The surface this nanobody covers on the bacterial flagellar protein FliT is helical: a strip of alanines and leucines, bordered by charged and polar side chains. Every structure and binding effect described here comes from computation, and only experiments could confirm them.

The target sequence is: MASGAKLLALYDAILAISQQMREHAQADEWDALVDKELERRQLVAALRTELEIAPSPLNPAEQTQSETTIKAILSLDEETRKLAERWMGELGEKLGSIKTSRRLQNTYLAP

The starting nanobody is: QVQLVESGGGLVQPGRSLRLSCAASGYTVSTNVNAWYRQAPGKQRELVASISSSGRTIYADSVKGRFTISRDNGKNTVYLQMNSLKPEDTAVYYCNVLAKDYWGQGTQVTVSS

Residues are numbered sequentially along each chain, not by an antibody scheme. In the starting model, the binder's framework residue Leu47 rests against target Ala5 and Lys6, while its three binding loops, CDR1 to CDR3, supply the other contacts. Each candidate makes one or two substitutions in the binder and is compared with the parent sequence, meaning the best design so far.

What does p.Leu98Ile do in CDR3?

Result: The candidate is predicted to bind more tightly and becomes the parent sequence. Both side chains lie against target Ala9, Leu10 and Ala13, so the contacts alone do not explain the gain. Isoleucine branches closer to the backbone, which may suit the shape of this nonpolar patch.

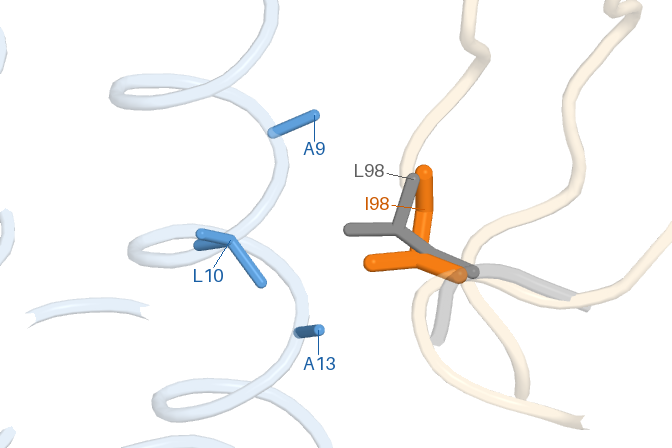
Binder p.Leu98Ile beside target Ala9, Leu10 and Ala13, with the old side chain gray, the new one orange and target residues blue. Here and below, any dashes link polar atoms that lie close in one sampled model; the text goes by what most predictions agree on, which may be fewer bonds.

How does its neighbor respond to p.Ala99Pro?

Result: Predicted binding is about the same, and the parent stays. Proline keeps alanine's contact with target Leu43 and adds Ile17, while binder Asn32 gains a hydrogen bond to target Gln20. Other changes may cancel this out: binder Ile98 lifts off target Ala9 and Leu10, and binder Lys100 approaches the similarly charged target Lys36.

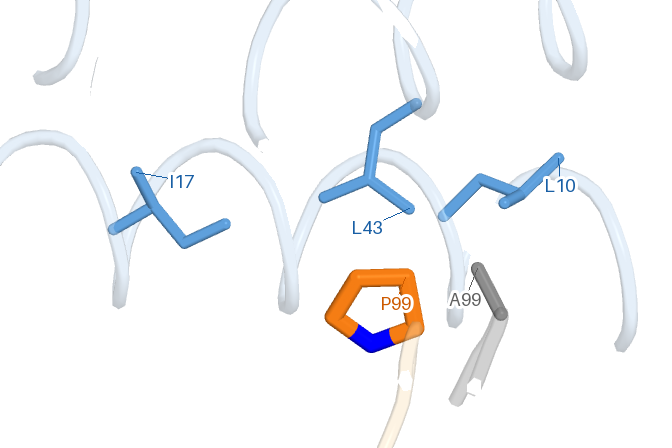
Binder p.Ala99Pro with target Leu10, Ile17 and Leu43.

What happens in CDR2 with p.Arg56Leu?

Result: The predicted effect is strongly negative. Arginine forms a salt bridge with target Asp12, leans on Gln65 and hydrogen-bonds to Thr69. With leucine, the model finds no reliable placement for the binder. A likely reason is that a hydrocarbon side chain leaves the charged aspartate without a polar partner.

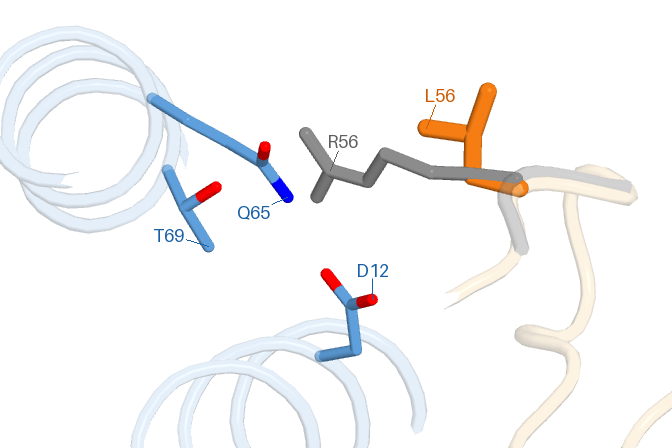
Binder p.Arg56Leu, overlaid on the parent complex, near target Asp12, Gln65 and Thr69.

What about p.Val33Thr together with p.Ser50Thr?

Result: The pair is expected to help, and both substitutions enter the parent sequence. In CDR1, Thr33 keeps valine's contact with target Ala13 but no longer presses on Asp12. In CDR2, Thr50 has an extra methyl group and settles against target Ala9, which serine only grazes.

Elsewhere, binder Ser53 and Lys100 gain hydrogen bonds to target Gln20 and Gln42, respectively. Binder Arg56 fits closer against target Asp12 but loses its bond to Thr69, and binder Leu47 and Ser52 ease away from target Ala5 and Asp12. Neither substitution can be credited alone.

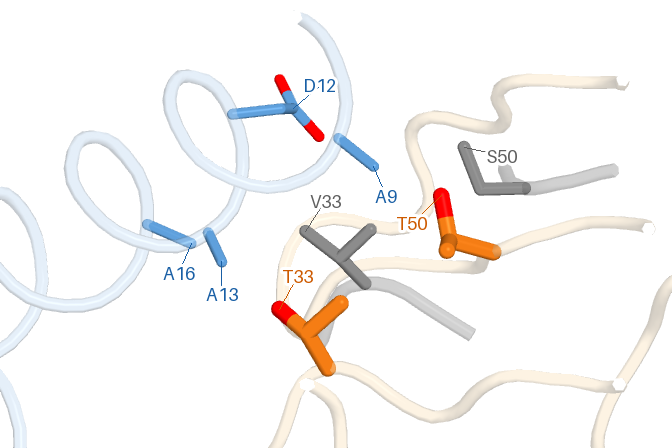
Binder p.Val33Thr and p.Ser50Thr with target Ala9, Asp12, Ala13 and Ala16.

How does p.Ser52Phe fare in CDR2?

Result: It scores far below the parent. The small serine just brushes target Asp12 and Ala16, and phenylalanine yields no convincing complex. Light contact need not mean spare room, and the ring may simply be too large to fit beside the helix.

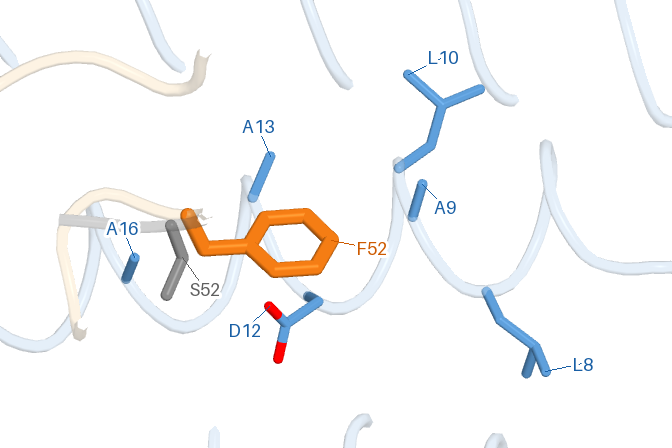
Binder p.Ser52Phe, overlaid on the parent complex, near target Ala9, Asp12, Ala13 and Ala16.

What is the effect of p.Thr31Arg in CDR1?

Result: The predicted effect is neutral, so threonine stays. Both residues hydrogen-bond to target Gln20 through the backbone. Arginine also lies along Gln20 and forms a salt bridge with target Glu23, but the cost of ordering a long side chain and stripping away its water may offset those additions.

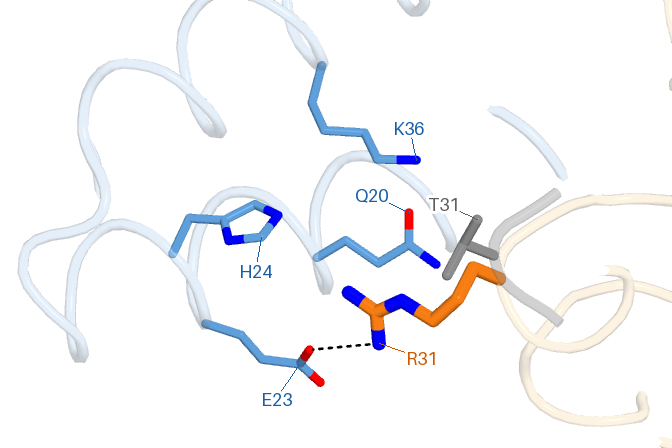
Binder p.Thr31Arg with target Gln20, Glu23, His24 and Lys36.

What comes of combining p.Thr33Asn and p.Thr50Glu?

Result: This candidate is much less likely to bind, by the model. The threonines sit against target Ala13 and Ala9, and their replacements leave the binder without a dependable position. Both new side chains are more polar, and glutamate could put a negative charge near target Asp12, but their effects cannot be separated.

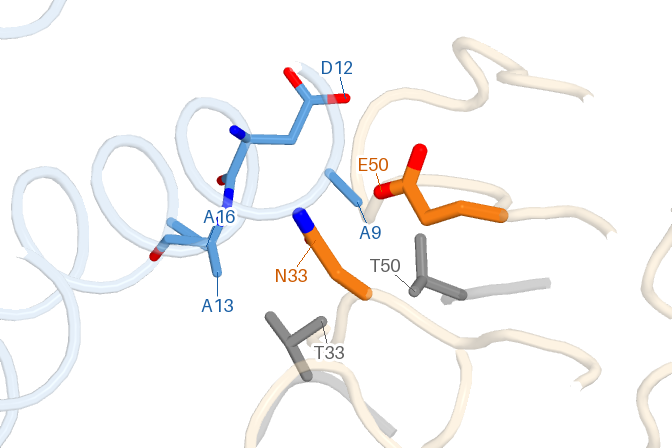
Binder p.Thr33Asn and p.Thr50Glu with target Ala9, Asp12, Ala13 and Ala16.

What does removing a methyl group with p.Thr31Ser do?

Result: The candidate scores about level with the parent, which is kept. The backbone hydrogen bond to target Gln20 persists, and binder Leu47 regains contact with target Ala5. Position 31 appears to contribute mainly through its backbone.

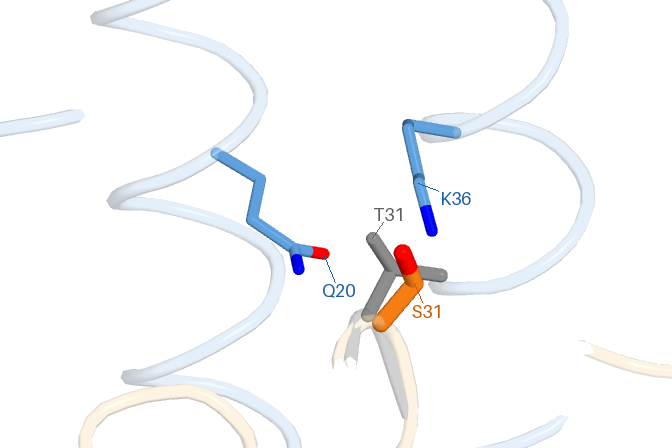
Binder p.Thr31Ser with target Gln20 and Lys36.

How does CDR3 respond to p.Ile98Gln?

Result: The substitution is expected to hurt. Isoleucine nestles against target Ala9 and Leu10, whereas glutamine only skims Ala9, Ala13 and Leu43. Binder Lys100 trades its hydrogen bond to target Gln42 for a salt bridge with Glu39, and binder Leu47 and Ala99 gain contacts. These changes apparently cannot make up for placing a polar amide on a nonpolar patch.

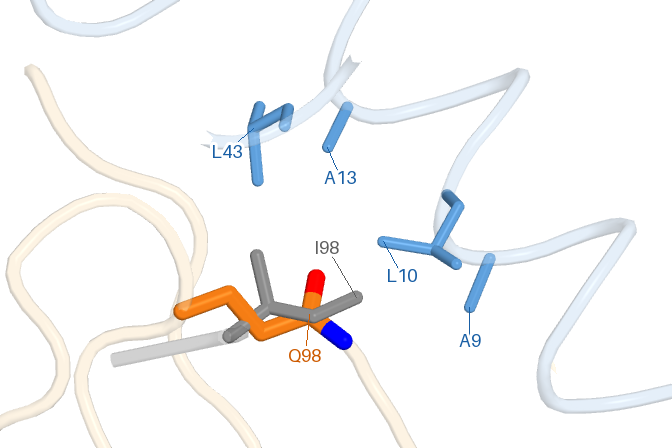
Binder p.Ile98Gln with target Ala9, Leu10, Ala13 and Leu43.

What happens next door with p.Ala99Gly?

Result: It is predicted to bind much more weakly. Alanine lightly touches target Leu10, Leu43 and Ala46. Glycine retains only a faint contact with Leu43, and binder Ile98 loses its hold on target Ala9 and Leu10. Proline at 99 causes that same loss without a penalty, so glycine's flexibility or lack of a side chain may be what matters.

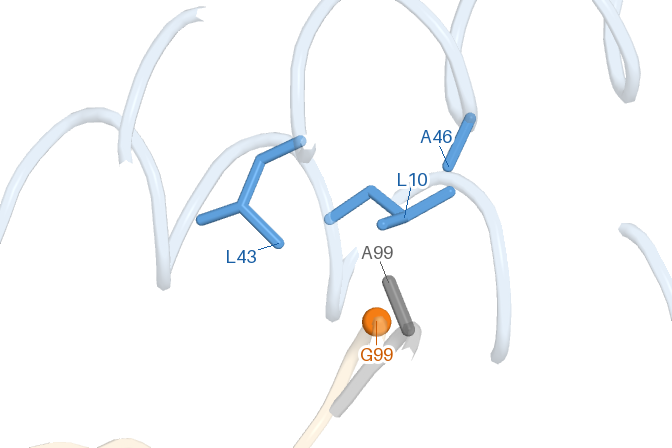
Binder p.Ala99Gly with target Leu10, Leu43 and Ala46.

What does a positive charge do in p.Ser52Arg?

Result: The predicted effect is large and negative. Serine lies close to target Asp12, so a salt bridge might seem within reach, yet the arginine variant cannot be placed with confidence. As with phenylalanine, bulk is a plausible cause.

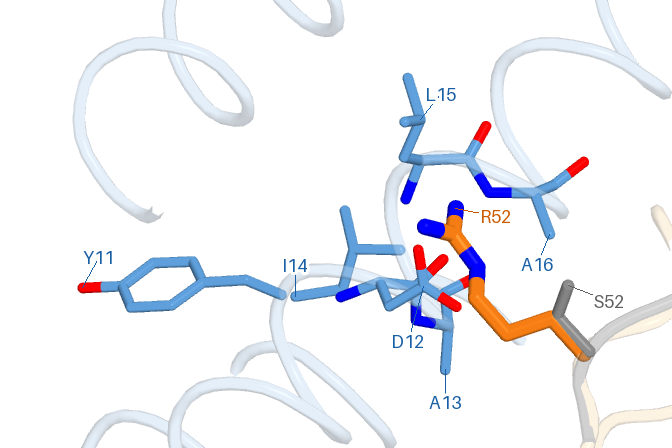
Binder p.Ser52Arg, overlaid on the parent complex, near target Asp12, Leu15 and Ala16.

How does p.Ser52Trp compare with the parent?

Result: The model makes binding far less likely. Serine's glancing contacts with target Asp12 and Ala16 give way to an uncertain complex. Tryptophan offers plenty of surface for packing, but its rigid rings probably need more space than this position has.

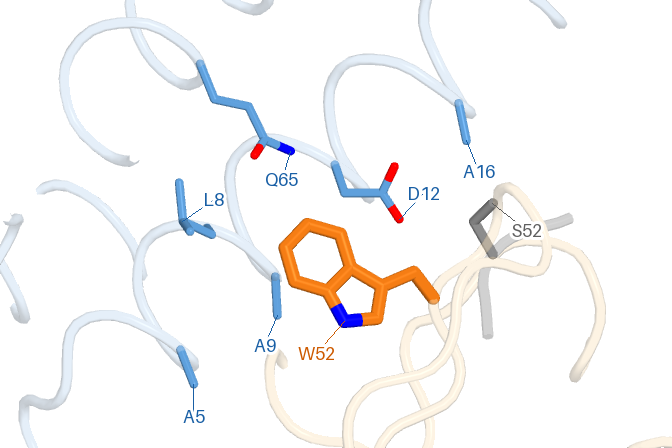
Binder p.Ser52Trp with target Leu8, Ala9, Asp12 and Ala16.

What about p.Ser53Phe, one step along CDR2?

Result: This candidate scores below the parent. Serine hydrogen-bonds to target Gln20, while phenylalanine instead rests on Ala16 and Gln20. Binder Arg56 also loses its close fit against target Asp12. The ring finds room, but its packing seems to be worth less than the interactions it displaces.

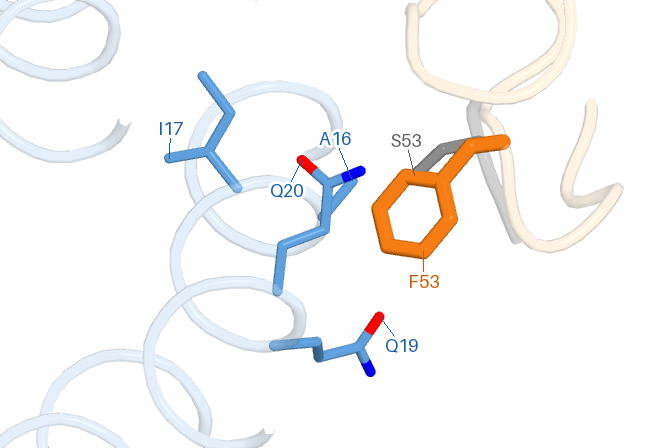
Binder p.Ser53Phe with target Ala16, Ile17, Gln19 and Gln20.

What is the effect of p.Ile98Gly?

Result: Much weaker binding is predicted. Glycine has no side chain to cover target Ala9 and Leu10 as isoleucine does, and no trustworthy complex emerges. Lost hydrophobic contact and a looser CDR3 could both contribute.

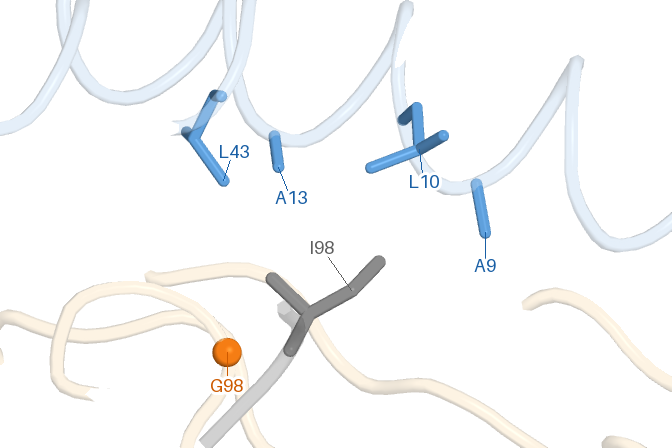
Binder p.Ile98Gly, overlaid on the parent complex, near target Ala9, Leu10, Ala13 and Leu43.

How does an aromatic ring fare in p.Ile98Tyr?

Result: It is expected to hurt considerably. The binder's position becomes uncertain once tyrosine replaces the isoleucine on target Ala9 and Leu10. Taken with glutamine and glycine, this suggests that the patch needs a side chain that is both nonpolar and medium-sized.

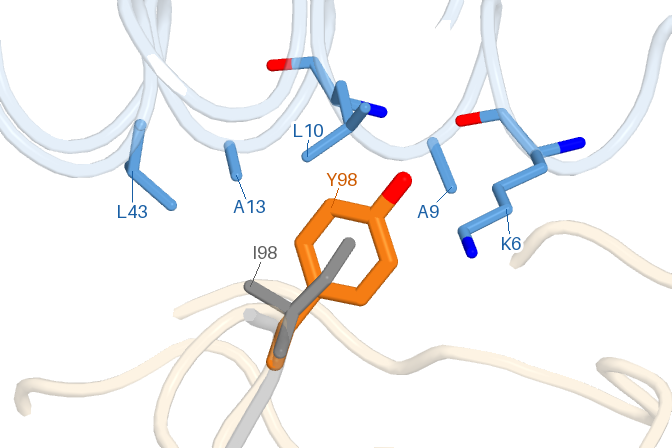
Binder p.Ile98Tyr, overlaid on the parent complex, near target Lys6, Ala9, Leu10 and Ala13.

What does p.Ser52Lys do?

Result: The candidate scores far below the parent, with no well-defined binding arrangement. Lysine is flexible and opposite in charge to target Asp12, but it is much longer than the serine that skirts Asp12 and Ala16. Aromatic and positive replacements fare alike here, which points to size as their shared problem.

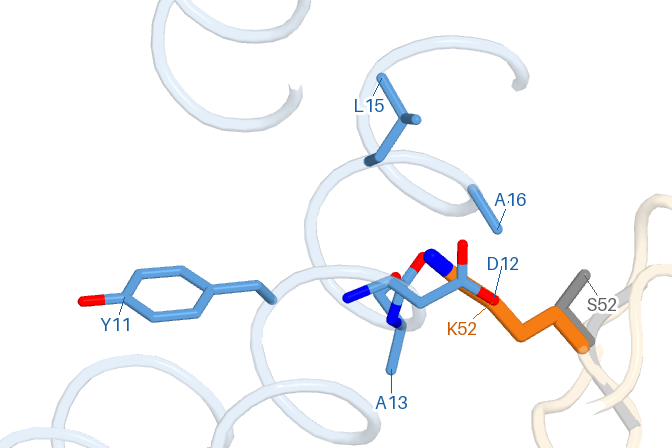
Binder p.Ser52Lys, overlaid on the parent complex, near target Asp12, Leu15 and Ala16.

What happens when p.Thr33Asp accompanies p.Ile98Val?

Result: Together they have a strongly negative predicted effect. In the parent, Thr33 meets target Ala13 and Ile98 covers target Ala9 and Leu10; the candidate has no credible fit. Aspartate may be repelled by target Asp12, and valine may be too short for its patch. Either or both could be responsible.

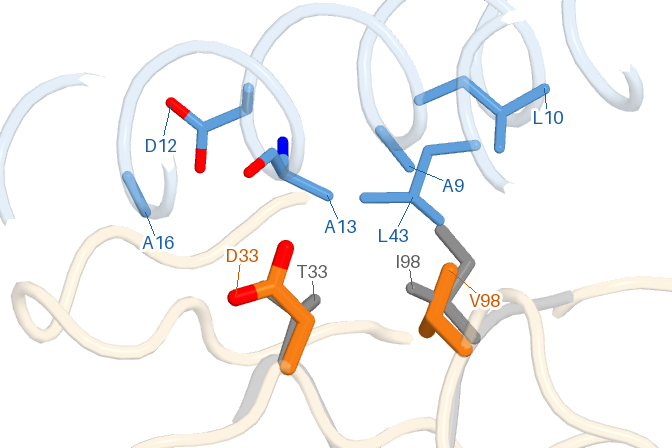
Binder p.Thr33Asp and p.Ile98Val, overlaid on the parent complex, near target Ala9, Leu10, Asp12 and Ala13.

How do p.Thr31Gln and p.Thr50Val behave as a pair?

Result: The candidate is predicted to bind far more weakly, and the model cannot settle on a complex. The parent's contacts do not readily explain this. Position 31 bonds to target Gln20 through its backbone and tolerates arginine and serine, while valine resembles the threonine lying on target Ala9. The hydroxyl at binder position 50 might matter, but this pair does not isolate it.

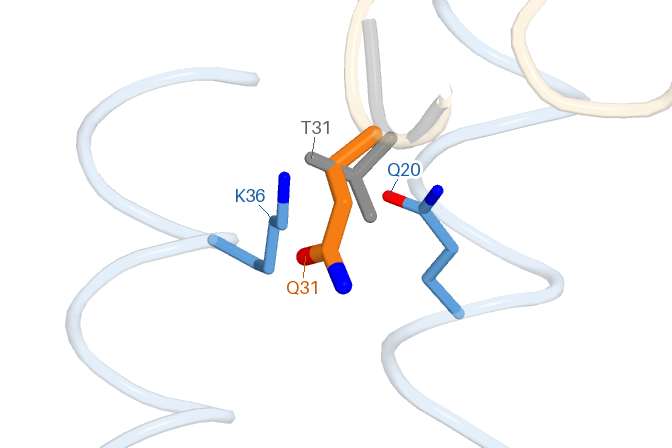
Binder p.Thr31Gln, overlaid on the parent complex, near target Gln20 and Lys36.

What does p.Arg56Asn do in CDR2?

Result: The predicted effect is positive, and this candidate becomes the parent sequence. Asparagine stays snug against target Asp12 and replaces arginine's salt bridge with a hydrogen bond. Given the outcome with leucine, the position seems to need a polar partner for the aspartate more than a positive charge. A shorter side chain may also cost less to hold in place.

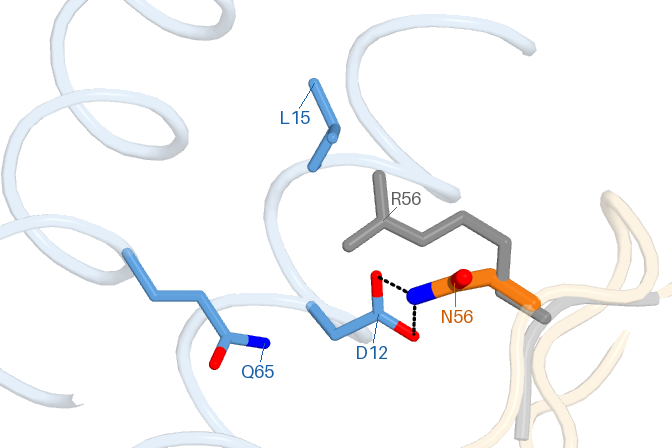
Binder p.Arg56Asn with target Asp12, Leu15 and Gln65.

The best design overall carries p.Val33Thr, p.Ser50Thr, p.Arg56Asn and p.Leu98Ile. It scores far above the starting nanobody, although confidence in its predicted interface is only moderate.

Its sequence is: QVQLVESGGGLVQPGRSLRLSCAASGYTVSTNTNAWYRQAPGKQRELVATISSSGNTIYADSVKGRFTISRDNGKNTVYLQMNSLKPEDTAVYYCNVIAKDYWGQGTQVTVSS

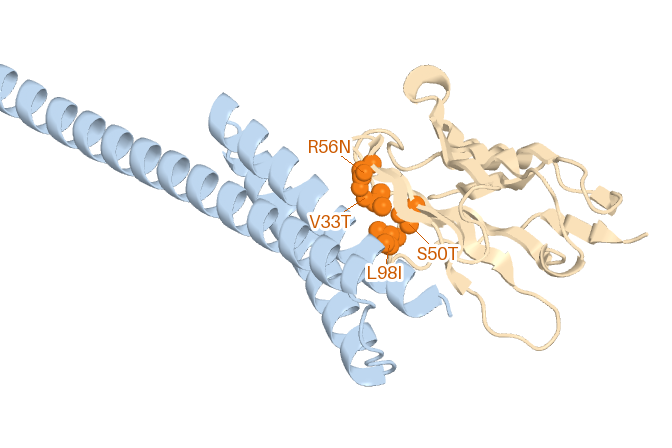
The whole final complex, with the target pale blue, the binder pale orange and side chains that differ from the start as orange spheres.

For this face of FliT, the predictions favor compact side chains over the nonpolar strip. Binder Ile98 covers target Ala9 and Leu10, and the threonines at 33 and 50, favored as a pair, meet target Ala13 and Ala9. Binder Leu47 and Ile58 extend this cover across target Ala5, Lys6, Leu8 and Ala9, though no candidate varies them.

Around the strip, the predictions favor modest hydrogen-bonding side chains: asparagine at 56 for target Asp12, and serine at 53 for target Gln20. Binder position 31 reaches target Gln20 and Lys36 through backbone hydrogen bonds and seems less selective. Binder Lys100 bonds to target Gln42, and binder Asp61 sits near the similarly charged target Glu62, but the importance of both is untested.

The predictions argue against bulk at binder position 52, phenylalanine at 53, leucine at 56, glycine at 98 or 99, and polar or aromatic residues at 98. Acidic residues at 33 or 50, and valine at 50, are also suspect, though that evidence comes only from paired substitutions. Overall, the model prefers a close, medium-sized hydrophobic fit at 98, a small residue at 52, and short polar partners for target Asp12 and Gln20.